# A minibinder against a DprA winged helix domain

A histidine sits in a short loop between two helices of the target, with an arginine on one side and a phenylalanine on the other. The target is a DprA winged helix domain-containing protein from Desulfovibrionaceae, possibly just one domain of it, and the binder has 94 residues. All structures and effects on binding described here come from computational prediction, not from laboratory measurement.

Target: MTSDMYDADESVAAIKPDGSLTQTAKDILRICEPPATEEDIARGLVRHFSQVQPMVRDMLHLGLLEDVHGRLGLTVLAREKLSA

Starting binder: SYVSEEAFEEGVRAFDEYVKAKGGITPNLSEEEIRNEIIIYAYLKDKFPDIPADDLLFYAEMFVVREMPSISSMEEALAKAEEFIERKWRERLQ

Folding the sequences together gives this model.
Amino acid sequence: MTSDMYDADESVAAIKPDGSLTQTAKDILRICEPPATEEDIARGLVRHFSQVQPMVRDMLHLGLLEDVHGRLGLTVLAREKLSA
Amino acid sequence: SYVSEEAFEEGVRAFDEYVKAKGGITPNLSEEEIRNEIIIYAYLKDKFPDIPADDLLFYAEMFVVREMPSISSMEEALAKAEEFIERKWRERLQ
Repeated sequence: MTSDMYDADESVAAIKPDGSLTQTAKDILRICEPPATEEDIARGLVRHFSQVQPMVRDMLHLGLLEDVHGRLGLTVLAREKLSA
Repeated sequence: SYVSEEAFEEGVRAFDEYVKAKGGITPNLSEEEIRNEIIIYAYLKDKFPDIPADDLLFYAEMFVVREMPSISSMEEALAKAEEFIERKWRERLQ
């Protein structure tokens, strides 16, 4: 359980312990430019839908994604973290 | 029960190929949920001959994640999965 926050490659965590984005989170954010659905994300990552849904939920909770008319779009926080 | 042993075994093989297409990584699902995805695939594959196996498995997985938790019987699940997948396949062209 605790190690899941340190594993950037397996679609479990969006933020590393140091506060930076995991590679999967960066990939999700790039797919969501322009705003996209969870289905679009799973297809773009070539990942199971079941892997994507909990990560999207986590990213919504963390304020990295927001609802944009039924699709997922980047927040200001996400844009700042992507440019760091 | 809902599918023959032969249809289920073909479904397992199709699921294994689906996992390979995703880098050998299994879905984030319980063993029961994986079985349900396979049953839905095996039950519906002949009803949707134009849907490639990987797409049908993707939609079945989506249904297992989104819809099945609120459904109390496999009979209801299979009927609703058919409606869900037909809609998803139709909507892919829009």

That histidine is H48. The binder meets it and the neighboring S50 with helix 3 and the loop after helix 1, while helices 3 and 4 face the target's charged E38, E39 and R43. Substitutions always refer to the binder, and each mutant is compared with the baseline, the best design up to that point.

## Helix 3 and the face around F49

The first mutant combines F58V, E61L, V65I and R66F. Binder F58 rests against target E39, A42, R43 and F49, and E61 hydrogen-bonds to H48, S50 and the backbone of F49 and S50. V65 touches F49 and S50, while R66 lies against F49 and pairs with E38. Together the substitutions are predicted to destabilize the complex severely. No reliable binding arrangement emerges, plausibly because polar bonds and aromatic bulk are lost at once.

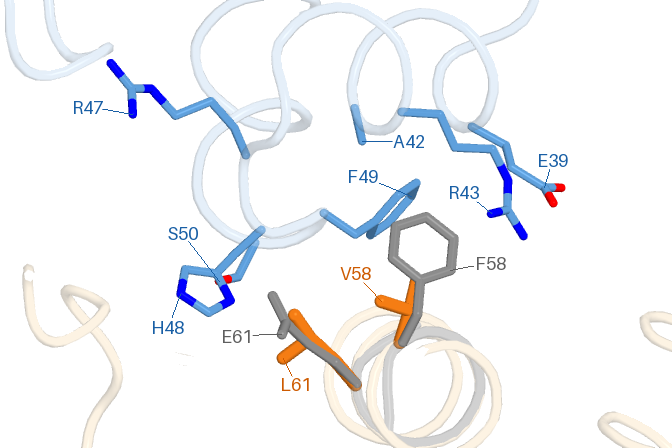
E61L and F58V overlaid on the baseline pose near target R43, H48, F49 and S50, with old side chains gray, new ones orange and target residues blue. The close-ups each come from a single predicted structure, whose polar contacts are dashed; the text counts only contacts that most of the models share.

## The rim near H48 and R43

I25L alters a loop residue whose backbone hydrogen-bonds to target H48. Predicted binding is essentially unchanged, and I25 stays. Leucine keeps the bond, as a main-chain interaction would allow, and binder T26 gains a backbone bond to Q51 without evident benefit.

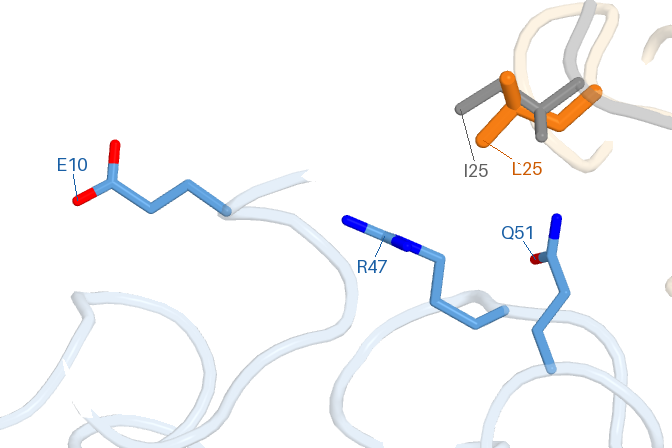
I25L with target R47 and Q51.

I25P puts proline at that same backbone contact. This mutant is predicted to bind worse. P25 only grazes H48 and F49, the binder shifts, and its R66 loses the salt bridge to E38. Proline has no amide hydrogen and restricts the backbone, either of which could explain why it loses a bond that leucine keeps.

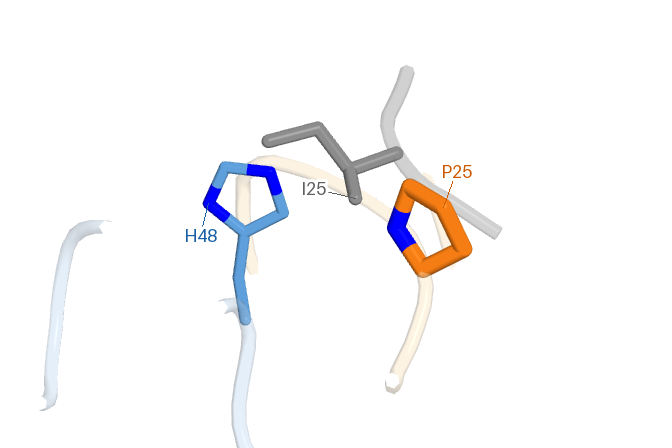
I25P beside target H48, with the old binder overlaid on the new pose.

V19M lengthens a helix 1 side chain that just brushes target H48. The prediction hardly moves, so V19 remains. Methionine makes equally marginal contact, suggesting a peripheral position.

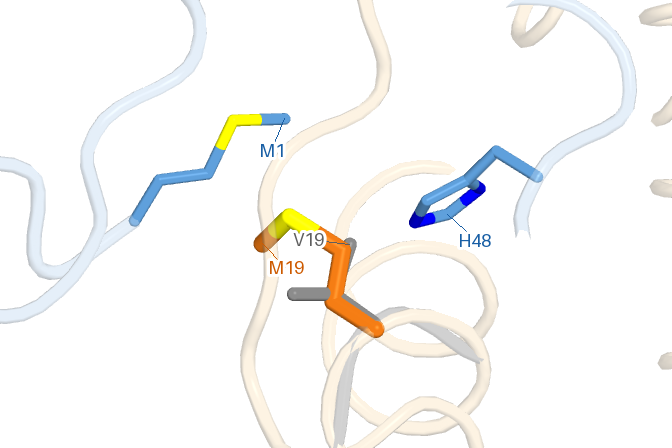
V19M with target M1 and H48, the old binder overlaid on the new pose.

D55Q removes the charge from helix 3's salt bridge to target R43. It is predicted to leave binding about the same and is not kept. Glutamine hydrogen-bonds to the arginine, so a neutral polar partner seems sufficient.

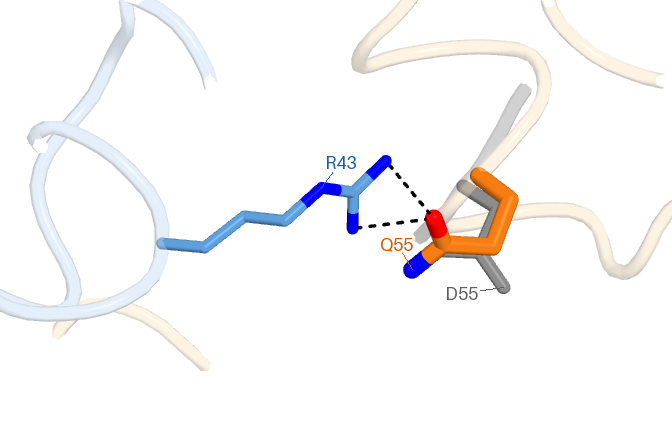
D55Q beside target R43.

## The surface around S50

N28Q, F58M, Y59F and E61L come together. Binder N28 touches target S50 and Q51 and makes a backbone bond to S50, Y59 hydrogen-bonds to R43, and F58 and E61 make the contacts described above. The set is predicted to diminish binding sharply. The binder finds no convincing placement. Leucine cannot reproduce E61's hydrogen bonds, but any of the four substitutions may contribute.

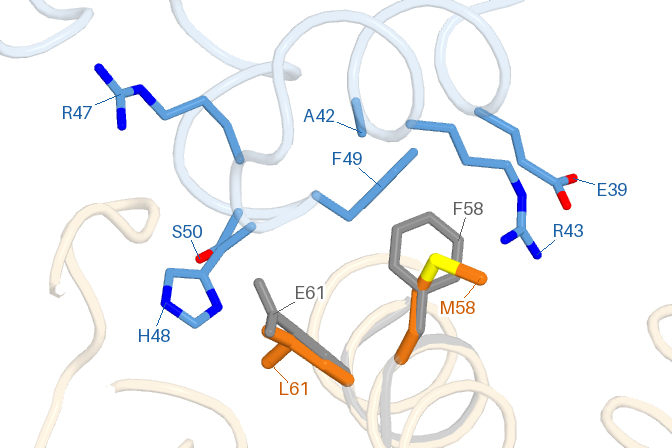
F58M and E61L overlaid on the baseline pose near target E39, R43, H48 and F49.

L29A and E61K change two binder residues that both lie against target S50. The pair is predicted to bind far worse, and the model cannot settle on a pose. Alanine offers less packing surface, and lysine puts a hydrogen-bond donor where the target's backbone amides probably want an acceptor.

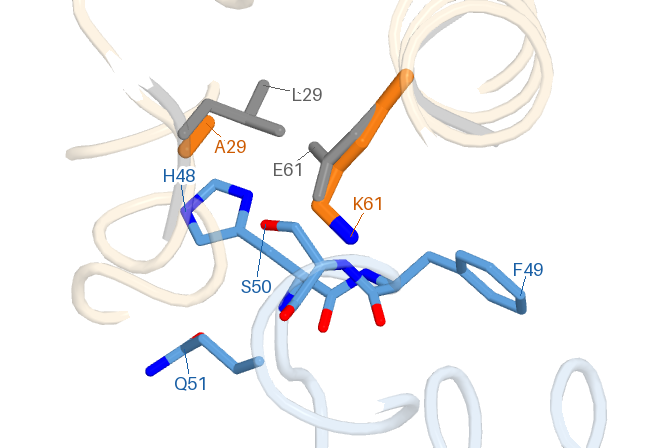
E61K and L29A overlaid on the baseline pose near target H48, S50 and Q51.

N28Q returns with E61S, again altering two hydrogen-bond partners of target S50. The complex is predicted to be strongly destabilized, with no trustworthy geometry. Serine is polar but probably too short to replace the carboxylate, although the longer residue at 28 could also matter.

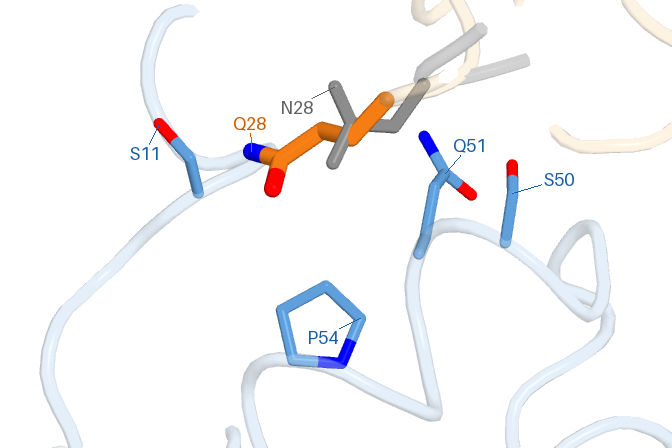
N28Q near target S50, Q51 and P54.

## The helix bearing E39 and R43

E61L is paired with M62R, changing the glutamate at H48 and S50 and a methionine that lies across target E39 and F49. A large loss of binding is predicted. Arginine might in principle pair with E39, but there is no dependable pose to inspect, and its effect cannot be separated from that of losing E61.

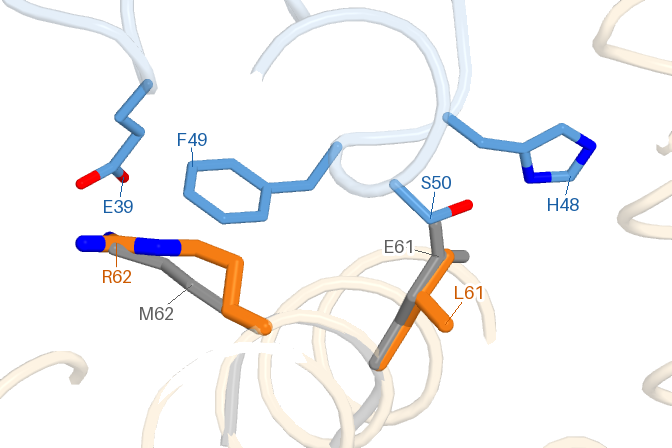
E61L and M62R overlaid on the baseline pose near target E39, H48 and F49.

Y59W replaces the tyrosine that hydrogen-bonds to target R43. It is predicted to stabilize the complex and becomes the baseline. Tryptophan bonds to E39 instead, and the indole NH, a natural donor to a carboxylate, may account for the gain. The improvement comes despite binder R92 now sitting near the like-charged R43.

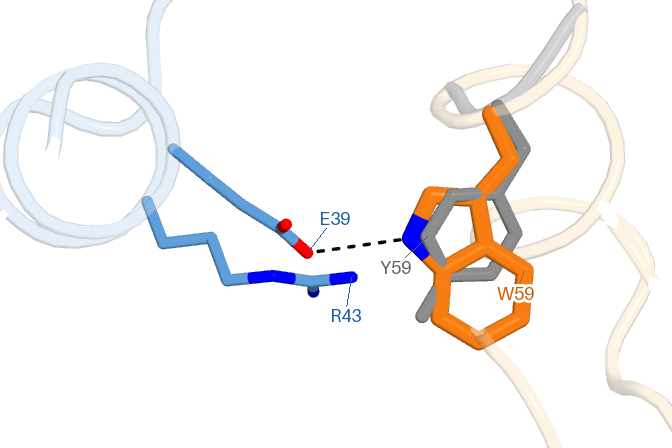
Y59W with target E39 and R43.

## The loop from V46 to H48

On the W59 baseline, I25V and E61K alter two residues that hydrogen-bond to target H48. This mutant is predicted to bind much worse, and its placement is unresolved. Valine should still permit a backbone bond, so suspicion falls on the charge reversal, though neither substitution is tried alone.

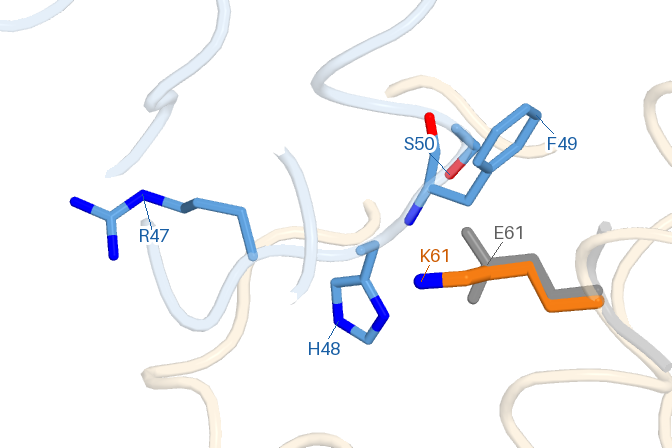
E61K overlaid on the baseline pose near target H48, F49 and S50.

K22W replaces a loop lysine lying against target R47 and H48. It is predicted to diminish binding greatly. Tryptophan extends the contact to R43 and V46, and binder T26 gains a backbone bond to Q51, but E61 loses its hydrogen bond to H48. The bulky indole may disturb a bond worth more than the added surface.

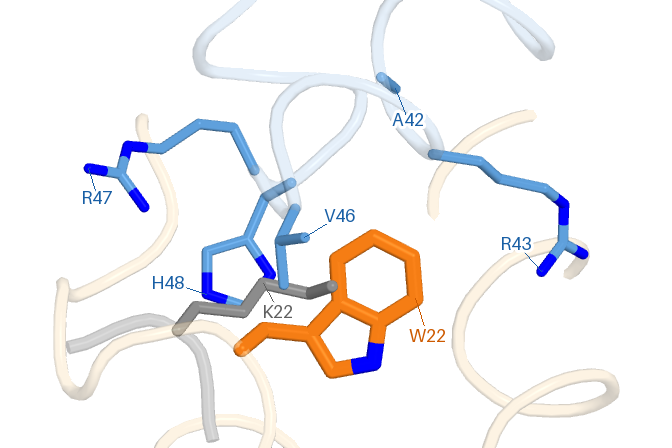
K22W with target R43, V46, R47 and H48.

K22F changes the same lysine, together with G23D at a position without steady target contact. The pair is predicted to boost binding, and both are carried forward. F22 covers V46, R47 and H48, while D23 remains off the target. Binder Y18 loses its packing on H48, and E61 its packing on S50, but E61's hydrogen bonds survive. The smaller ring may fit where tryptophan intrudes, although D23 could contribute through loop shape or charge.

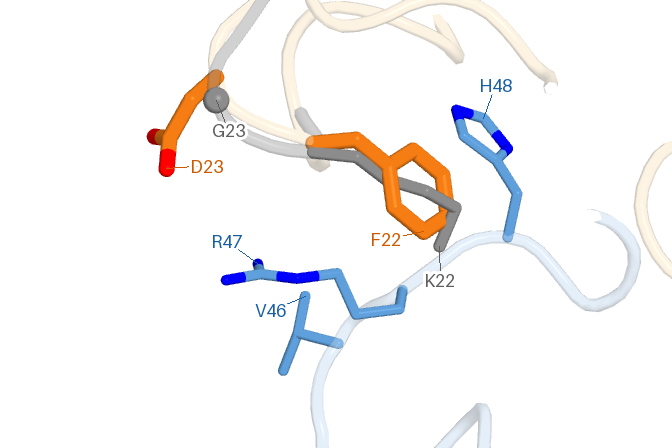
K22F and G23D near target V46, R47 and H48.

A21G removes a helix 1 methyl group that scarcely reaches target V46. The predicted effect is neutral, and alanine stays. Glycine's contact is just as faint, so there is apparently little to lose.

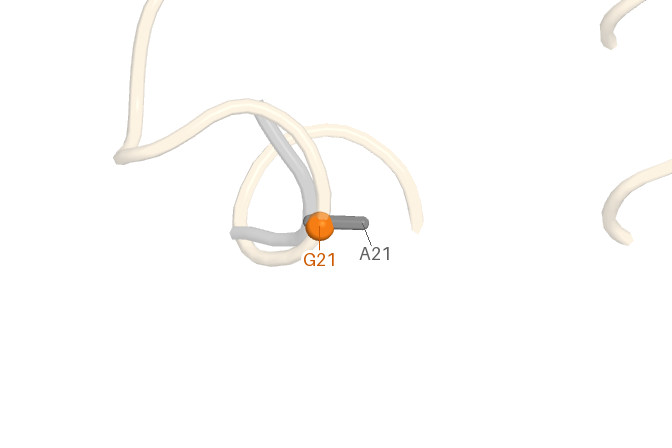
Close-up of A21G, with no target residue near enough to draw.

## The flanks at Q51 and R43

A21G and I25L are now combined with T26P and V64I. Binder A21 brushes target V46, I25 makes its backbone bond to H48, T26 grazes H48, and V64 has no consistent contact. The combination is predicted to bind better and becomes the baseline. L25 keeps its bond, P26 makes a backbone bond to Q51, and E61 again packs against S50, while G21 remains marginal and I64 off the target. Proline may stiffen the loop usefully, but no substitution can take sole credit, and the Q51 bond has appeared before without a gain.

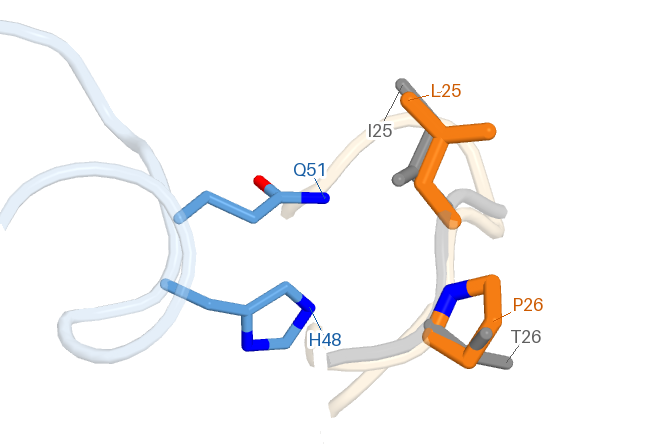
I25L and T26P with target H48 and Q51.

F15Y and D55E change a helix 1 residue with no steady target contact and the aspartate paired with target R43. Binding is predicted to hold level, so neither is adopted. Y15 stays clear of the target, E55 preserves the salt bridge, and binder L25 gains contact with R47. Position 55 seems to accept either length of acid.

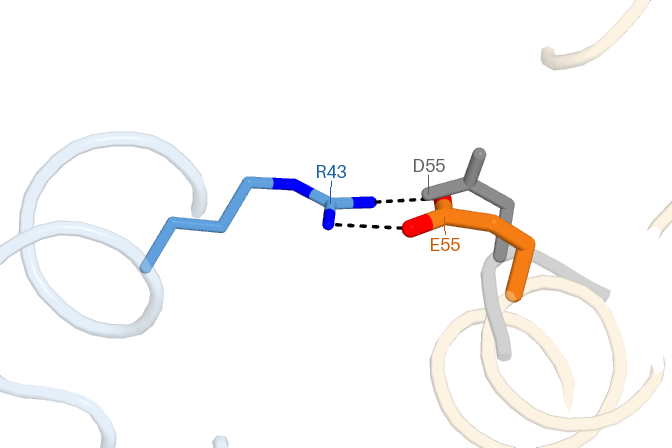
D55E beside target R43.

## What the target wants

The best design carries A21G, K22F, G23D, I25L, T26P, Y59W and V64I. It is predicted to bind far better than the starting binder, with a confidently modelled interface.

Final binder: SYVSEEAFEEGVRAFDEYVKGFDGLPPNLSEEEIRNEIIIYAYLKDKFPDIPADDLLFWAEMFIVREMPSISSMEEALAKAEEFIERKWRERLQ

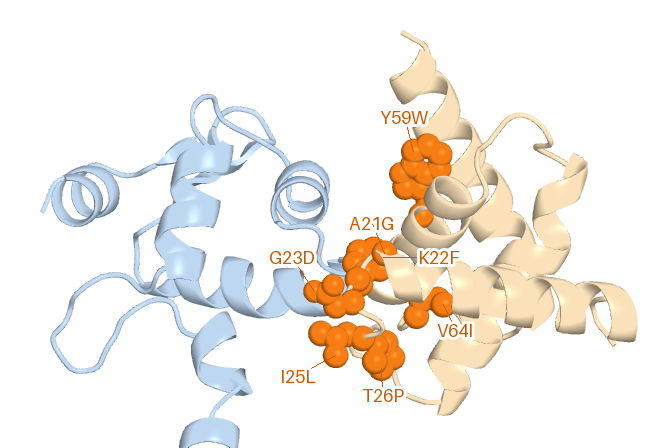
The final complex, with the target pale blue, the binder pale orange and the substituted side chains as orange spheres.

The predictions favor keeping glutamate at binder position 61, bonded to target H48, S50 and the backbone of F49 and S50. Every mutant lacking it loses a defined pose, though each also carries other substitutions. Around it, the preferred design retains hydrophobic F58, M62 and V65 against target F49, and N28 and L29 against S50, none of them tested singly.

In the binder's loop, the predictions favor phenylalanine at 22, seen together with D23, and isoleucine or leucine at 25 with its backbone bonded to H48. P26 suits the loop in its final combination. Toward the target's charged helix, tryptophan is preferred at 59 as a donor to E39, which also pairs with binder K88, and aspartate, glutamate or glutamine serves at 55 opposite R43.

The predictions argue against proline at 25, tryptophan at 22, and combinations that replace E61 with a hydrophobic, short or positively charged side chain.